# An antibody against a helix-turn-helix domain, edit by edit

A phenylalanine sits in a loop of our target, a helix-turn-helix domain protein from Eubacteriales. Nearby helices supply leucines and charged side chains, giving an antibody Fv both oily and polar surface to work with.

The target: MQEHNIFRAYRMKSGFTQCQLADLLDVDQTTISKWENGVAYPHVAVLLQFSRLVRADPRQLFDGIVKMERQKSRRSAM

The starting Fv: VH: EVQLVESGGGLVQPGGSLRLSCAASGFTSTKGIETWVRQAPGKGLEWVSVIIPKDDSNYADSVKGRFTISRHNSKNTLFLQMNSLRAEDTAVYYCARDDVYEDREVWGQGTTVTVSS VL: DIQMTQSPSSLSASVGDRVTITCRASQSIDSSLNWYQQKPGKAPKLLIFAASSLETGAPSRFSGSGSGTDFTLTISSLQPEDFATYYCQQSLSIFTTTFGQGTKLEIK

This is the structural model for those sequences.
Amino acid sequence: MQEHNIFRAYRMKSGFTQCQLADLLDVDQTTISKWENGVAYPHVAVLLQFSRLVRADPRQLFDGIVKMERQKSRRSAM
Amino acid sequence: EVQLVESGGGLVQPGGSLRLSCAASGFTSTKGIETWVRQAPGKGLEWVSVIIPKDDSNYADSVKGRFTISRHNSKNTLFLQMNSLRAEDTAVYYCARDDVYEDREVWGQGTTVTVSS
Amino acid sequence: DIQMTQSPSSLSASVGDRVTITCRASQSIDSSLNWYQQKPGKAPKLLIFAASSLETGAPSRFSGSGSGTDFTLTISSLQPEDFATYYCQQSLSIFTTTFGQGTKLEIK
């Protein structure tokens, strides 16, 4: 099963636990969990820091976030 | 200005040991992705070891069991303990660090290890 | 164990030339490919990460492309300061990275 959430996908591919990534980003582990459950999104500065740590192209991250939001909106619509 | 400075290199006989240090200065945080990379004379780059917060680490197969990466958080210093040294370990050893408070990856200038009879 | 093979091993070029260096992975690494520049007696310098993302401070004449197993570093107009050795590095996981053997770029 492929990862549906782009934050979880990149974190797991890079080999980080949520705790390790939280330490490197200087945020709480629960913040990472909220991103991976679609409850919240990082501010732009934190998103760029994330992209550097996991070696992700910022444009691909942005596109992935937009796709997640589109799918979330379609599920909410009846 | 951020800086990494390696030290502890030198001449050592086969089977000997050395401890390399990488002192970090000017960094906002003591947490980052910290790496040792080596380069034998006239050869390419070889990844040696990595350590991240909570002391999770890994090693290249060529050094596993002989080298140990560690760090001293309060001194913001990275170490590489090298045991059972071999001639093929002769190289310039670089430390490198990536963290969120710097806008680019930072490297030291290297320390030279020579393993020779 | 992911092996990285660079081509060519060396090349000569003139200032102003467009230069292309390739890197092939033994298995798919998606876009997890970095390019480094190293000048004699100096530490390596990261130029490109994630196959195509230019590192802060790297000149815009450098570009990267590719995904999967085949990757390219391009210098659009070679400058005197670009004579160096270039390394690709797979970084699919930060715990198991591998460098290519290097490509030496010399002035003709």

Structures and binding changes here all come from computer predictions, not measurements. Numbering runs sequentially along each chain. Binder residues are labelled heavy or light; the others are the target's. Each design is compared with the working design, the best so far, and its edits carry forward only if it does better.

## The charged surface

Q: What would you expect from R to F at heavy position 104 with S to K at light position 53?

A: Expect weaker binding. Light S53 in CDR-L2 hydrogen bonds to D57, whereas the lysine only brushes P58, and light F49 loses R55. Heavy position 104 grazes R52 either way. The lost contacts may matter, but the edits can't be separated.

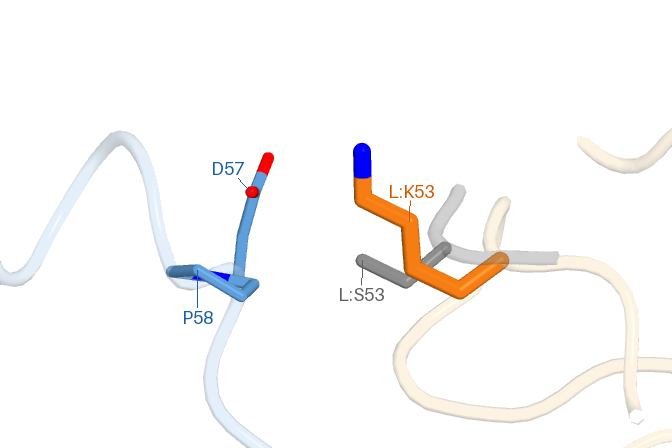
Light S to K at position 53 near D57 and P58, with old side chains gray, new ones orange and target residues blue. Throughout, dashed lines are the polar contacts of just the one model drawn; only those that persist from model to model count as bonds in the text.

Q: What is the predicted binding change from D to K at heavy position 98 with D to A at light position 30?

A: Negligible. Heavy D98 gives up salt bridges to R52 and R55, its replacement lying against the like-charged R52, and light D30 gives up K13. New hydrogen bonds, from light S91 to R55 and the heavy P53 backbone to Q20, may compensate.

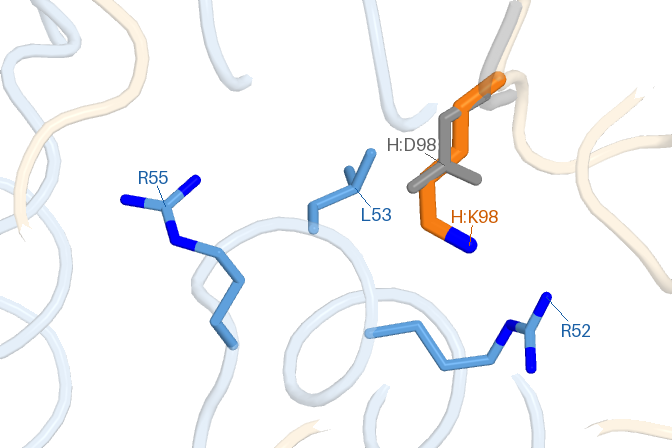
Heavy D to K at position 98, with R52, L53 and R55.

Q: Is K to P at heavy position 31, with S to D at light position 53, a predicted gain in affinity?

A: No, modelled affinity falls. Heavy K31 in CDR-H1 loses its salt bridge to D23, and light S53 its hydrogen bond to D57. Neither replacement holds a steady contact, and an aspartate is plausibly a poor neighbour for D57.

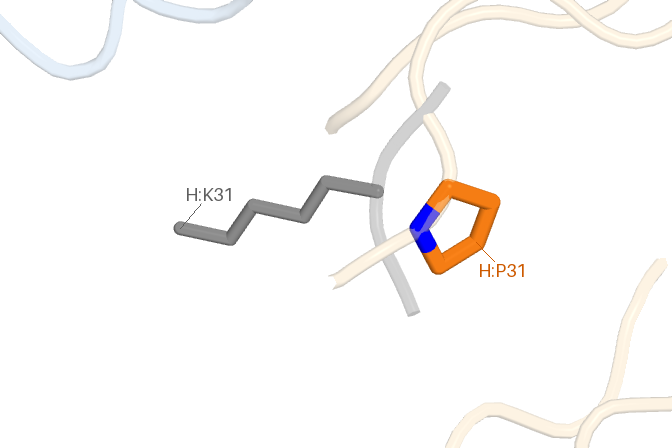
Heavy K to P at position 31, with the old binder overlaid on the new pose and no target residue close enough to draw.

Q: D to T at heavy position 103: keep or toss?

A: Either, since predicted binding hardly moves; the working design stays. The aspartate in CDR-H3 only skims R52, while the threonine makes a backbone hydrogen bond to it. Heavy K31 lets go of D23, perhaps cancelling that gain.

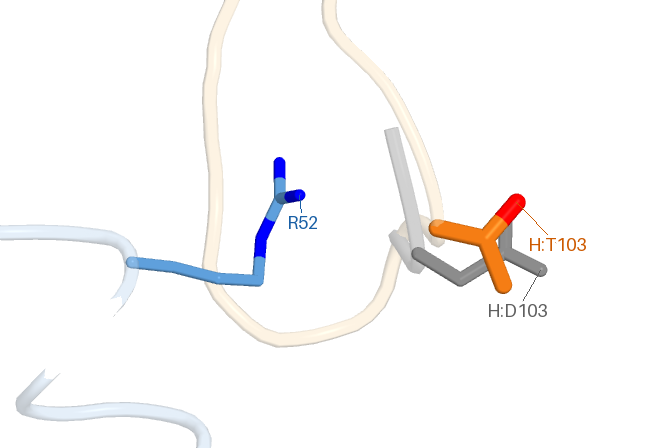
Heavy D to T at position 103, beside R52.

## The nonpolar patch at F16 and L24

Q: Does G to Y at heavy position 32, with I to L at light position 94, reduce predicted affinity?

A: Yes, it does. The leucine still rests on F16, and the tyrosine, like the glycine, scarcely reaches L24. Elsewhere, heavy K31 loses D23 and heavy V100 loses L25. Replacing a flexible glycine might disturb CDR-H1, though neither edit is tested alone.

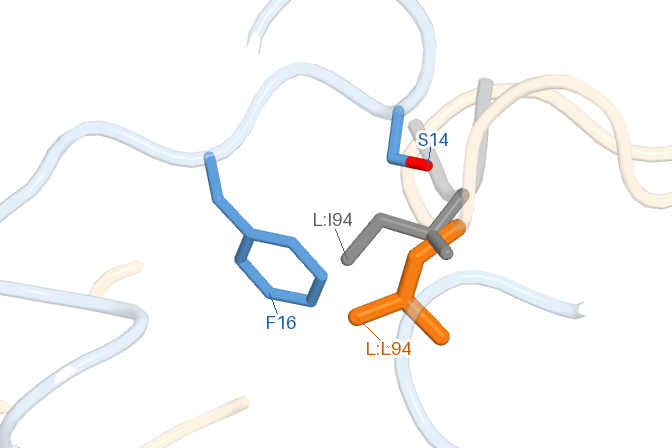
Light I to L at position 94, with S14 and F16.

Q: Statement: I to V at light position 94 would impair recognition of the target. True?

A: Not true; predicted recognition improves, and this becomes the working design. Valine keeps isoleucine's contact with F16 and adds a backbone-to-backbone hydrogen bond with S14. The shorter side chain probably lets CDR-L3 settle closer.

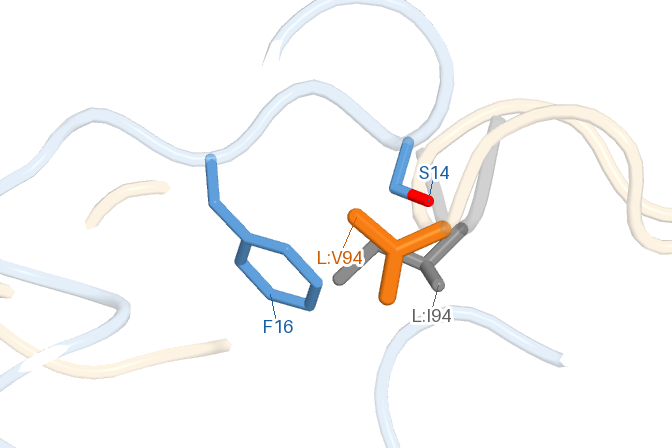
Light I to V at position 94, with S14 and F16.

Q: What would you expect from I to S at heavy position 52 with F to Q at light position 95?

A: Expect much weaker binding. Heavy I52 lies against F16 and Q20, and light F95 against G15. With both made polar, the antibody can't be placed reliably. Losing nonpolar cover around this loop is the likely cause.

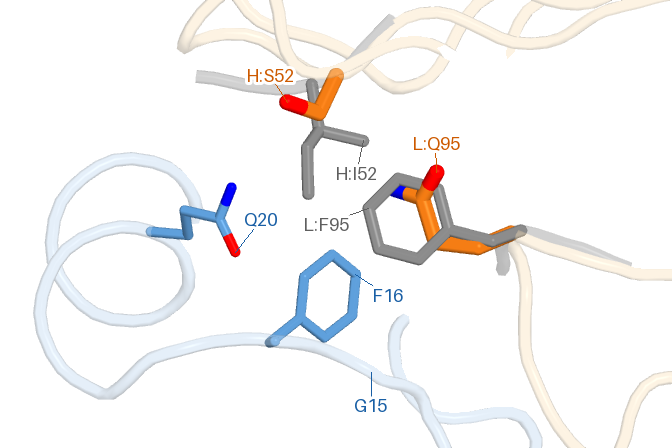
Heavy I to S at position 52 and light F to Q at position 95, with G15, F16 and Q20.

Q: What verdict sums up predicted binding after V to P at heavy position 100?

A: Decline. This CDR-H3 valine nestles among L24, L25, Q49 and L53. Proline retains only Q49 and L53, while heavy I33 shifts from L24 to L53. The rigid ring seems to fill this spot less well.

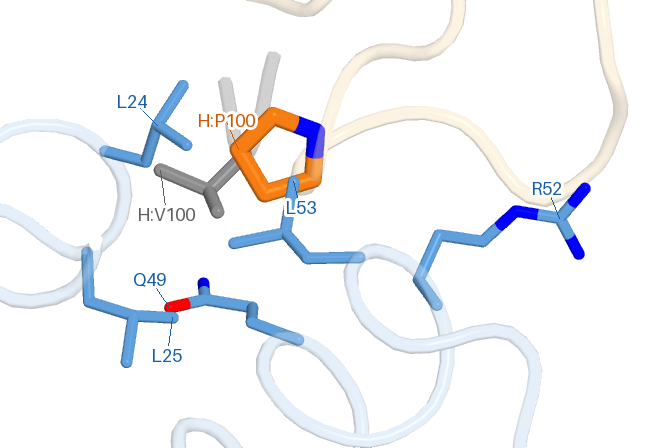
Heavy V to P at position 100, with L24, L25, Q49 and L53.

Q: Is I to F at heavy position 33 expected to raise affinity?

A: No, predicted affinity drops sharply. The isoleucine fits against F16 and L24, and with phenylalanine no dependable arrangement emerges. Both are hydrophobic, so the ring's bulk or shape is probably at fault.

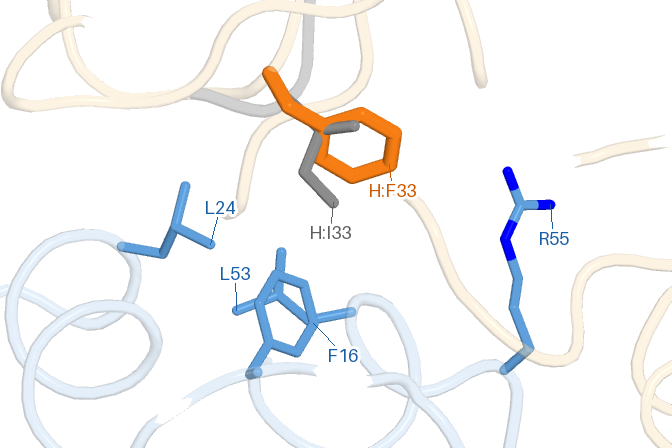
Heavy I to F at position 33, with F16, L24, L53 and R55.

## Around G15, Q20 and R55

Q: S to D at light position 91 with F to P at light position 95: keep or toss?

A: Toss; modelled binding worsens. The aspartate turns a glancing contact with R55 into a salt bridge, but the proline abandons G15 and merely grazes S14. Losing the aromatic ring may outweigh the new charge pair.

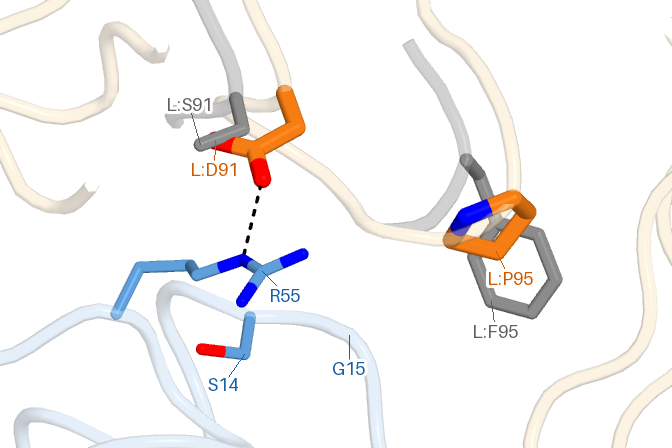
Light S to D at position 91 and F to P at position 95, with S14, G15 and R55.

Q: Does I to V at heavy position 52, with F to Y at light position 95, lower predicted affinity?

A: No, it stays about level, so neither edit carries forward. Valine has only faint contact with F16 and Q20, where isoleucine sits snugly. Tyrosine still covers G15 and adds a hydrogen bond to Q20, possibly balancing the loss.

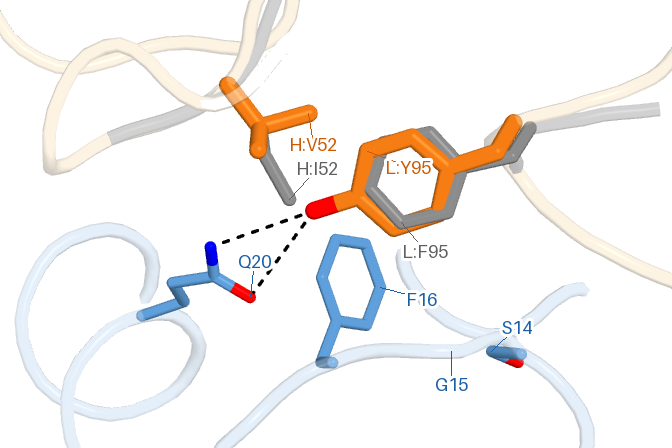
Heavy I to V at position 52 and light F to Y at position 95, with G15, F16 and Q20.

Q: Statement: A to Y at light position 50, with S to E at light position 91, would impair recognition. True?

A: True, as predicted. The glutamate forms a salt bridge with R55, which the serine hardly reaches. The tyrosine exchanges alanine's contacts with A56 and D57 for Y10 and R55. Heavy K31 loses D23 and heavy V100 loses L24, suggesting the added bulk nudges the antibody aside.

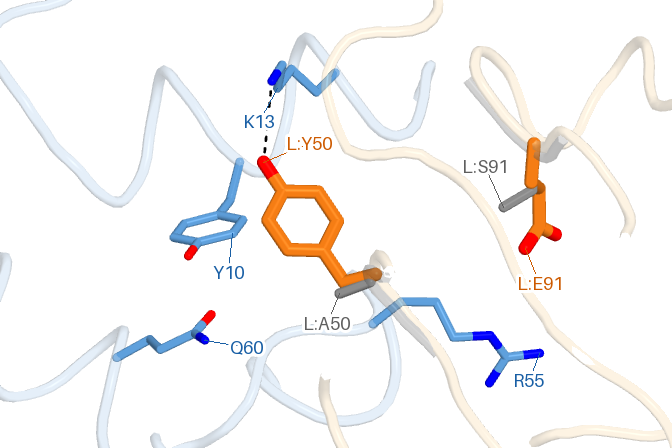
Light A to Y at position 50 and S to E at position 91, with Y10, K13 and R55, and the old binder overlaid on the new pose.

Q: What would you expect from P to R at heavy position 53?

A: Expect weaker binding. This CDR-H2 proline sits on D23 and L24, its backbone hydrogen bonded to Q20. Arginine only skims C19, Q20 and D23, and heavy K54 loses its salt bridge to D23. Compact shape apparently matters more here than complementary charge.

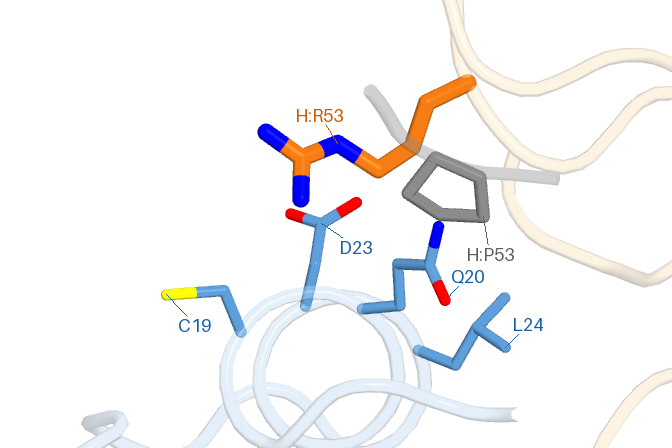
Heavy P to R at position 53, with C19, Q20, D23 and L24.

## CDR-H3 and the light chain loops

Q: What happens to predicted binding with R to E at heavy position 104 and S to N at light position 93?

A: Improvement, and both edits join the working design. The contacts don't explain it: light position 93 trades a hydrogen bond to the S14 backbone for faint touches on K13, S14 and G15, and heavy position 104 still just grazes R52. A negative charge near that arginine may help.

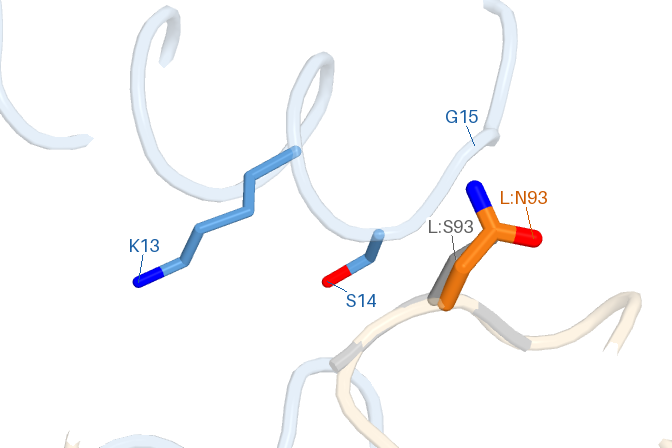
Light S to N at position 93, with K13, S14 and G15.

Q: Is V to P at heavy position 100, with S to T at light position 31, a predicted affinity gain?

A: No, it is a predicted loss. Proline again loses L24 and L25, and it cannot donate a backbone hydrogen bond; valine's bond to Q49 disappears. Light position 31 loses only a marginal touch on Q60. Given its showing alone, proline is the likelier cause.

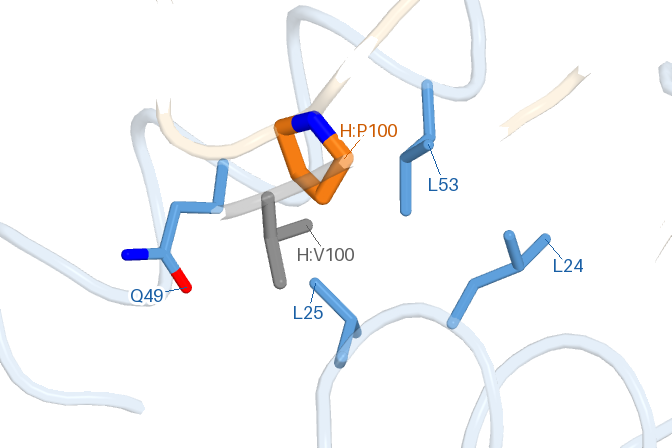
Heavy V to P at position 100, with L24, L25, Q49 and L53.

Q: Y to K at heavy position 101 with S to D at light position 91: keep or toss?

A: Keep; predicted binding improves, making this the working design. Lysine loses tyrosine's hydrogen bond to D26 but stays against that acidic residue. The aspartate again bridges to R55, this time with light F95 intact. These pairings may offset heavy V100 losing L24, L25 and its hydrogen bond to Q49, though neither edit can claim the credit alone.

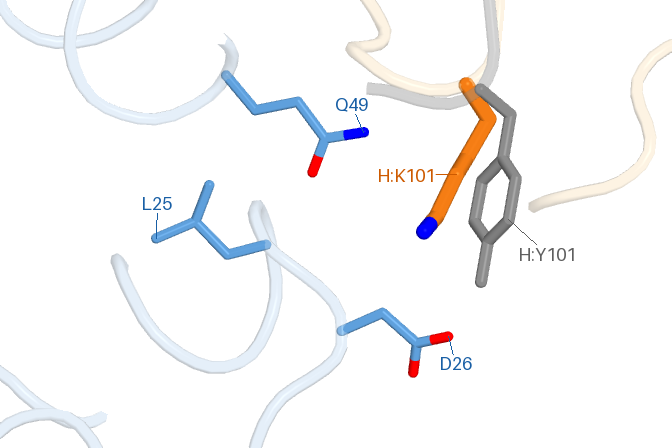
Heavy Y to K at position 101, with L25, D26 and Q49.

## The whole interface

The best design carries heavy K101 and E104 with light D91, N93 and V94. Its interface is confidently modelled, and its predicted binding is far better than the start's.

Its sequence: VH: EVQLVESGGGLVQPGGSLRLSCAASGFTSTKGIETWVRQAPGKGLEWVSVIIPKDDSNYADSVKGRFTISRHNSKNTLFLQMNSLRAEDTAVYYCARDDVKEDEEVWGQGTTVTVSS VL: DIQMTQSPSSLSASVGDRVTITCRASQSIDSSLNWYQQKPGKAPKLLIFAASSLETGAPSRFSGSGSGTDFTLTISSLQPEDFATYYCQQDLNVFTTTFGQGTKLEIK

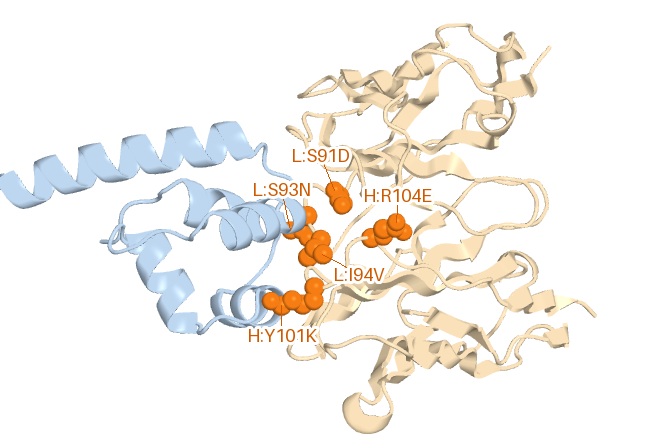
The final complex, with the target pale blue, the binder pale orange and side chains that differ from the start as orange spheres.

The predictions favor close-fitting nonpolar side chains around F16, L24 and L53: isoleucine at heavy 33 and 52, proline at heavy 53, and valine at heavy 100 and light 94. An aromatic ring at light 95 appears to suit G15.

Around that patch, they favor complementary charges: light D91 for R55, light E55 for R52, heavy K31 and K54 for D23, and heavy K101 beside D26. Heavy D98 and light D30 pair with R52 and K13, but can be replaced together at little predicted cost, and a bridge to R55 doesn't guarantee a gain.

They disfavor phenylalanine at heavy 33, arginine at heavy 53 and proline at heavy 100. With less certainty, since these edits come in pairs, they also argue against charge at light 53, bulk at light 50, and making heavy 52 and light 95 polar together.